# Mutating a nanobody against an Achromobacter DUF4224 protein

The target is a DUF4224 domain-containing protein from Achromobacter.

Target sequence: MDDPILSDAALKRLTGYTKAAAQQRVLNEYGIPYRVVRKHTIVLVTHVTAWVEGREVPRHSAPNLSAVT

Starting nanobody, numbered sequentially: QVQLQESGGGLVQAGGSLRLSCAASGNFSRIPNGGWYRQAPGKEREFVASILPPGSTYYADSVKGRFTISRDNAKNTVYLQMNSLKPEDTAVYYCAVRVRKRSSAYGVYRYWGQGTQVTVSS

A model of the two together, with the target as the first chain:
Amino acid sequence: MDDPILSDAALKRLTGYTKAAAQQRVLNEYGIPYRVVRKHTIVLVTHVTAWVEGREVPRHSAPNLSAVT
Amino acid sequence: QVQLQESGGGLVQAGGSLRLSCAASGNFSRIPNGGWYRQAPGKEREFVASILPPGSTYYADSVKGRFTISRDNAKNTVYLQMNSLKPEDTAVYYCAVRVRKRSSAYGVYRYWGQGTQVTVSS
Repeated sequence: MDDPILSDAALKRLTGYTKAAAQQRVLNEYGIPYRVVRKHTIVLVTHVTAWVEGREVPRHSAPNLSAVT
Repeated sequence: QVQLQESGGGLVQAGGSLRLSCAASGNFSRIPNGGWYRQAPGKEREFVASILPPGSTYYADSVKGRFTISRDNAKNTVYLQMNSLKPEDTAVYYCAVRVRKRSSAYGVYRYWGQGTQVTVSS
């Protein structure tokens, strides 16, 4: 089973930034849903895959944190 | 409005190489990303490669290590270098871009080229 949450390295690669605030601005610009838990930006791999492949990403979906715990 | 002009397709023997180009022109402020897609007869269009504004690239598993996407921002042109071509790469290749309009609340519009045929003989 693959990790459903985007890794820190993948988030840096996707957004081009290391600072959380800058990464979140890029995610908002792209329309990729995320949540902030403590100091971590939680993004689903499936949403990022859809975005980079040019498929639709649900604009109002947030990551389902119950699948993580 | 955006017009896309693909070029570089053709007939090539297996193991050969082709380079596709996609030049974007028209009324837009900037292109947030470019991508290449392909459709073989009787199949759904599938993702091949994309390049994002920071320069990060993404590839379908079937083309990793053989294809390279790149971009020349000054010319608004996206390229696809295709090496080690196989007969299963035979398809119509489409360029697609997402363009951000300055005043759009929802950011981007997607535009497609007309496609260029790539035929790989065995």

Every structure here, and every gain or loss in binding, is computed rather than measured.

## Candidate 1: L52->Y + Y58->E

Predicted binding deteriorates sharply after L52->Y + Y58->E, so the starting design remains the incumbent. In the binder's CDR2, L52 grazes target L14, Y30, W51 and V52, while Y58 rests against target R13 and V52. The variant has no reliable docked position. Added bulk at 52 or the lost ring at 58 could be responsible.

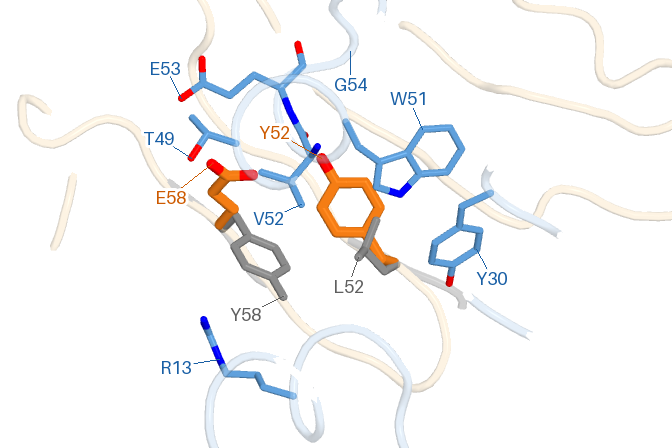
L52->Y + Y58->E overlaid on the earlier pose near target R13, Y30, W51 and V52, with old side chains gray, new ones orange and target residues blue. The close-ups each come from a single predicted structure, whose polar contacts are dashed; some don't hold up in repeat predictions, and the text doesn't count them.

## Candidate 2: S56->T + Y106->R

S56->T + Y106->R leaves the nanobody a weaker predicted binder, and both are dropped. Threonine keeps serine's packing and backbone hydrogen bond with target R13. In CDR3, Y106 lies against target R59, whereas arginine finds no lasting partner. Like charges may repel, though neither mutation is tested alone.

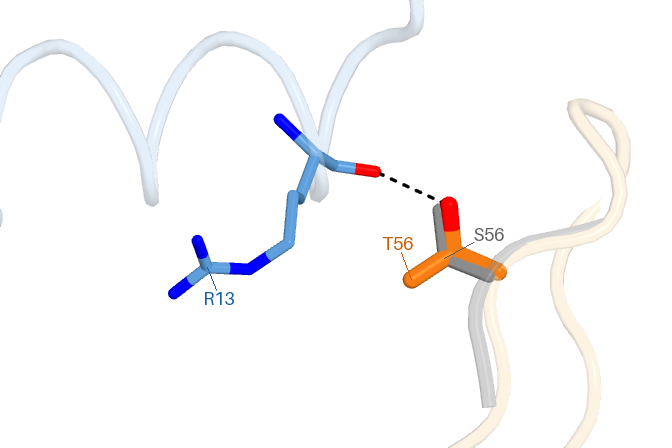
S56->T beside target R13.

## Candidate 3: N33->R

The N33->R variant should bind less tightly than the incumbent and is set aside. N33, in CDR1, has no stable contact, while arginine packs against target W51 and V52 and hydrogen bonds to their backbone. Binder L52 gains packing on W51, but binder R98 loses it, a trade that may offset the new bonds.

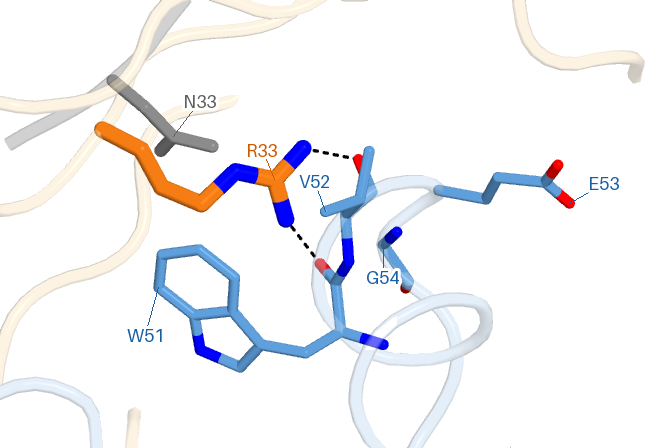
N33->R near target W51 and V52.

## Candidate 4: S50->R

The CDR2 mutation S50->R greatly weakens modelled binding and is discarded. The small serine hydrogen bonds to the backbone of target V52. With arginine, no dependable complex emerges, perhaps because such a long side chain cannot fit so close to the target.

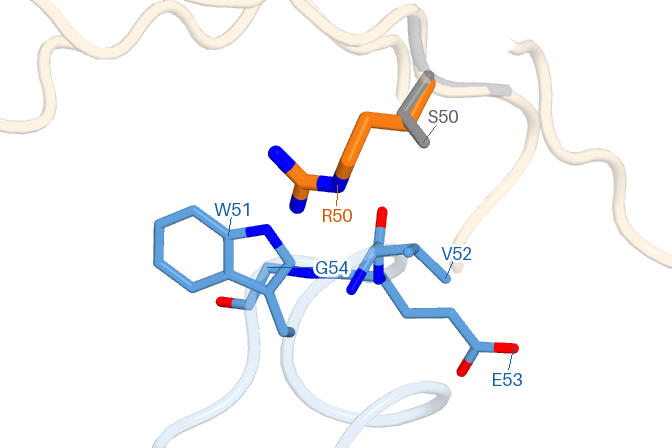
S50->R superimposed on the earlier pose, near target W51, V52 and E53.

## Candidate 5: P32->L + R100->T

Carrying P32->L + R100->T, the binder improves in predicted binding and becomes the incumbent. In CDR1, P32 has no consistent contact, but leucine packs against target E29. In CDR3, threonine only brushes E29, where R100 had packed. Binder N33 and L52 also settle against target W51. The pair may let the loops sit more snugly, but this comparison cannot divide the credit.

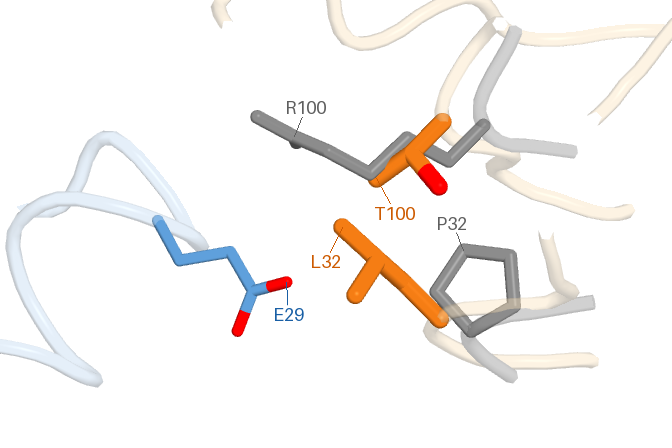
P32->L + R100->T around target E29.

## Candidate 6: P54->N

Computed binding falls steeply after P54->N, and the proline stays. P54, in CDR2, packs against target T15 and G16. Asparagine instead hydrogen bonds to the backbone of target R13 and L14, and binder N33 gains a bond to target W51. However, binder L32 and S56 lose their packing on target E29 and R13, respectively. The ring's fit and rigidity seem worth more than the extra bonds.

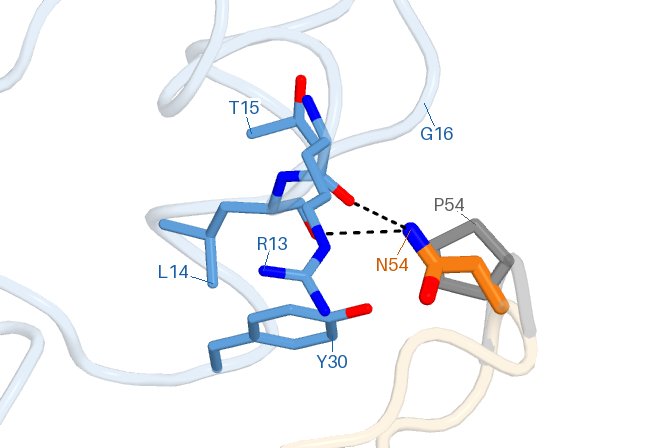
P54->N near target R13, L14, T15 and G16.

## Candidate 7: S50->D

S50->D leaves a far weaker predicted binder and is rejected. Serine's hydroxyl can donate a hydrogen bond to the backbone of target V52, which aspartate normally cannot, and the variant's placement is uncertain. With both charges now faring badly, this position appears to need something small and neutral.

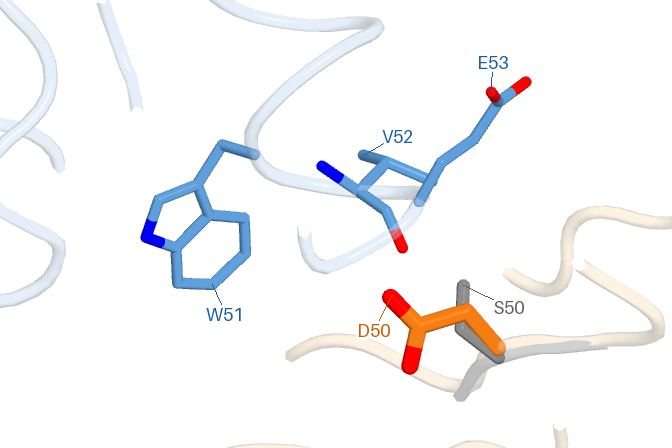
S50->D overlaid on the earlier pose, near target W51, V52 and E53.

## Candidate 8: L52->I

The L52->I variant should bind much less tightly than the incumbent, which keeps its leucine. L52 packs against target L14, W51 and V52. Isoleucine retains L14 and W51 but misses V52, and binder L32 comes away from target E29. The two side chains are equally large, so the cost probably comes from branching closer to the backbone.

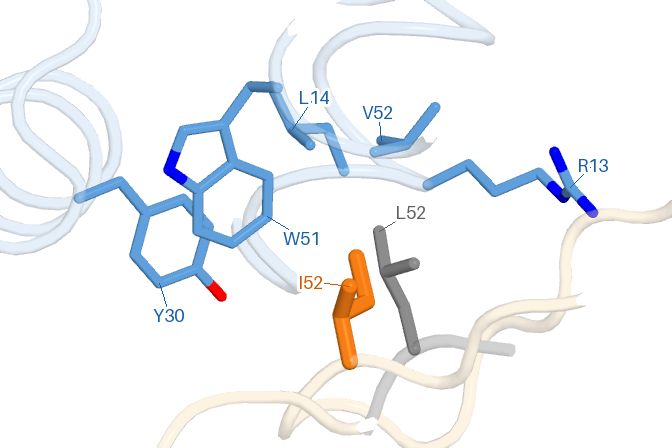
L52->I among target L14, W51 and V52.

## Candidate 9: N33->I + Y58->P

Together, N33->I + Y58->P severely weaken predicted binding, and neither is kept. Binder N33 had leaned on target W51, and Y58 on target R13 and V52, but the variant does not dock convincingly. Proline removes a broad aromatic surface and may distort the binder's backbone, although isoleucine could also contribute.

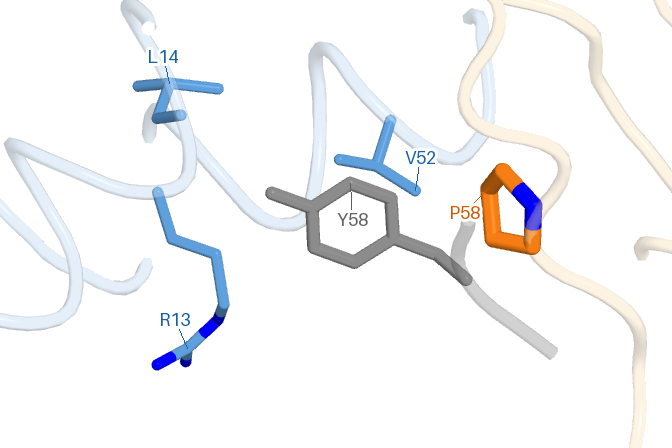
Y58->P near target R13, L14 and V52.

## Candidate 10: S56->R

Carrying S56->R, the binder is heavily impaired in modelled binding, so the incumbent stands. Serine nestles against target R13 and hydrogen bonds to its backbone. Arginine yields no trustworthy arrangement, plausibly because it brings bulk and positive charge up against another arginine.

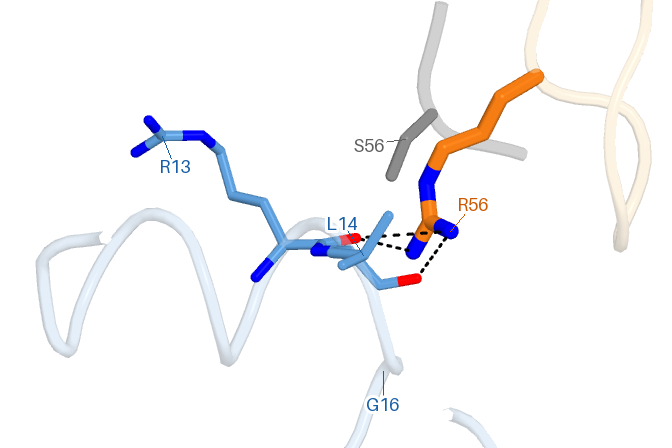
S56->R near target R13, L14 and G16.

## Candidate 11: R110->L

Binding is expected to deteriorate after R110->L, which is not carried forward. From CDR3, R110 hydrogen bonds to the backbone of G54 in a target loop. Leucine has no side-chain donor and only skims that glycine, which likely explains the decline.

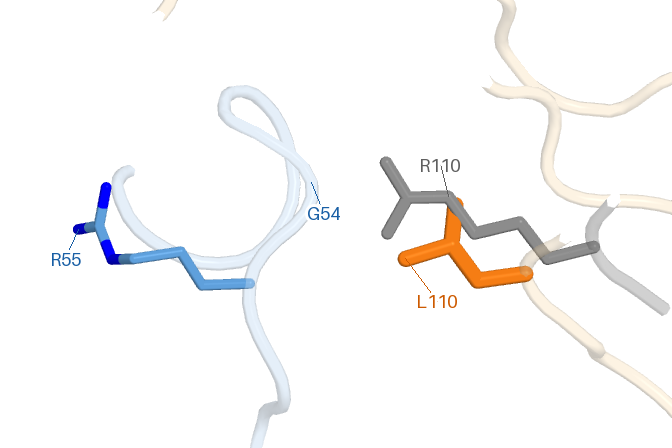
R110->L beside target G54 and R55.

## Candidate 12: L32->P

L32->P leaves a much weaker predicted binder, and leucine is retained. The restored proline packs against target Y30 and W51 in place of E29, while binder Y106 picks up target R59. Because binder T100 is unchanged, this reversal isolates position 32: leucine matters in this background, possibly for its reach or the backbone freedom it allows.

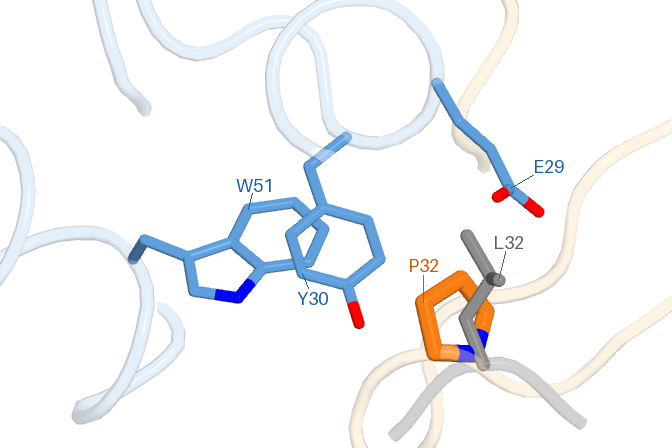
L32->P near target E29, Y30 and W51.

## Candidate 13: L32->N + T100->I

The L32->N + T100->I variant should bind far less tightly than the incumbent and goes no further. Asparagine trades leucine's contact with target E29 for Y30, and binder Y106 meets target N28. Isoleucine, like threonine, hardly reaches E29. Losing leucine is the likelier cause, given the previous candidate, but the effects are not separated.

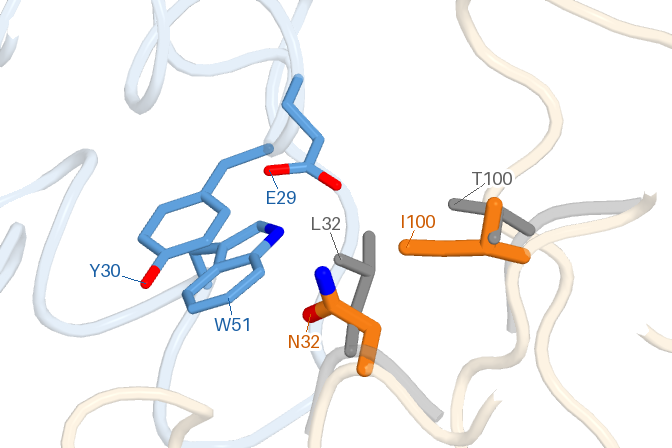
L32->N + T100->I near target E29, Y30 and W51.

## Candidate 14: N33->F + T57->I

The CDR1 and CDR2 pair N33->F + T57->I weakens computed binding and is dropped. Phenylalanine lies along target V52, E53 and G54 instead of W51. Binder R98 shifts its hydrogen bond from target W51 to G54, and binder L52 leaves target L14. Position 57 still bonds to target R13 through its own backbone, so the rearrangement around the new ring is the more plausible cause.

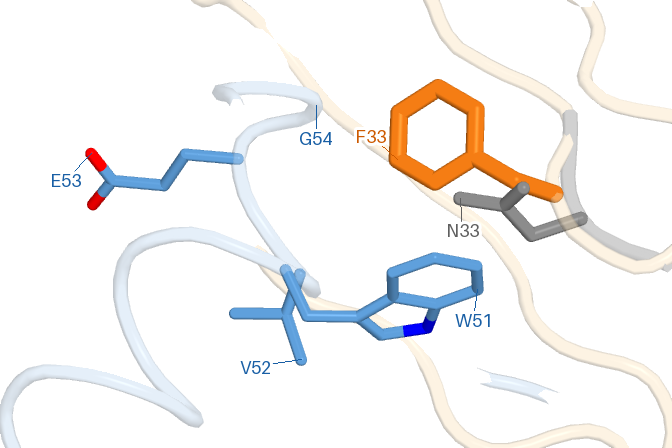
N33->F near target W51, V52, E53 and G54.

## Candidate 15: L32->P + Y58->T

Carrying L32->P + Y58->T, the binder is greatly impaired in predicted binding, and the incumbent holds. The pair removes the leucine that meets target E29 and the tyrosine that covers target R13 and V52, and no credible binding mode results. L32->P is already costly alone, so threonine's share is unclear.

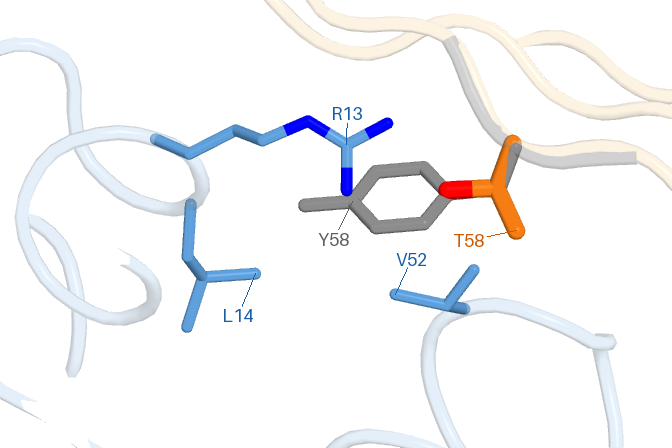
Y58->T laid over the earlier pose, near target R13, L14 and V52.

## Candidate 16: N33->R

Predicted binding improves after N33->R, making this the incumbent. Asparagine only packs against target W51, whereas arginine also reaches V52 and hydrogen bonds to the W51 backbone. Binder R98 gives up its own bond to W51, and binder L52 moves from target L14 and W51 to Y30.

The same mutation fared worse in candidate 3, before L32 and T100 were present. This time R98 still packs against W51, which may help explain the difference.

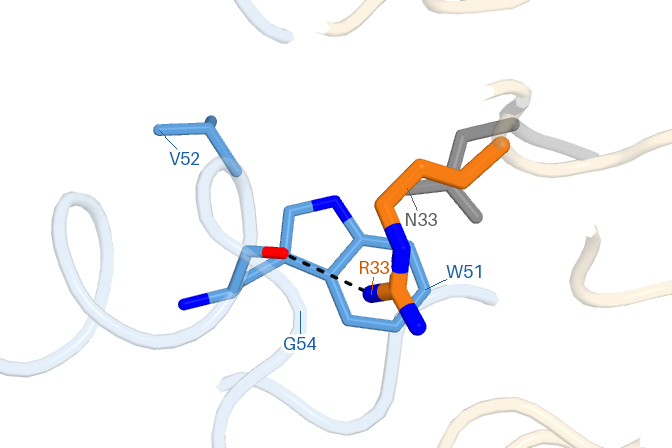
N33->R beside target W51, V52 and G54.

## What this target wants

The best design combines P32->L + N33->R + R100->T. It is predicted to bind far better than the start, with a confidently modelled interface.

Final sequence: QVQLQESGGGLVQAGGSLRLSCAASGNFSRILRGGWYRQAPGKEREFVASILPPGSTYYADSVKGRFTISRDNAKNTVYLQMNSLKPEDTAVYYCAVRVTKRSSAYGVYRYWGQGTQVTVSS

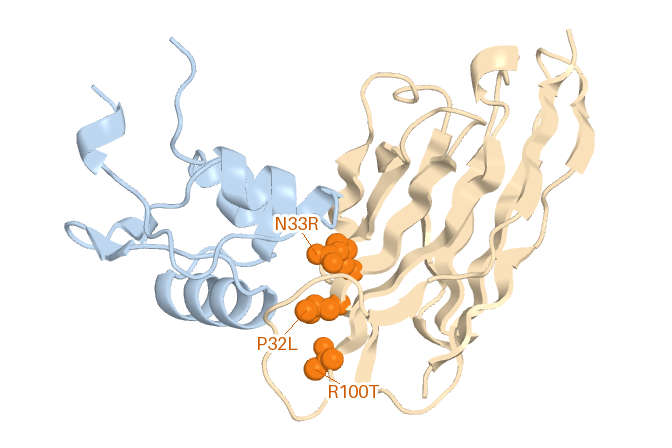
The final complex, with the target pale blue, the binder pale orange and side chains that differ from the start as orange spheres.

The predictions favor a binder that packs against the target's helical residues while hydrogen bonding to their backbone. In CDR1, that means leucine at 32 against target E29, Y30 and W51 and, with L32 and T100 in place, arginine at 33 against target W51 and V52. Binder R30 forms a salt bridge with target E29, and binder R98 packs on target W51.

In CDR2, they favor small, neutral hydrogen bonders at 50 and 56, facing target V52 and R13, leucine at 52, and proline at 54 against target T15 and G16. Binder Y58 covers target R13 and V52 and looks worth keeping, though it is never mutated alone. The untested framework residues Y37 and F47 hold target E53. Arginine is preferred to leucine at binder position 110, although it has no steady contact in the final model.

The changes to avoid are charge at 50, arginine at 56, isoleucine at 52, proline at 32, and giving up P54's packing for extra hydrogen bonds.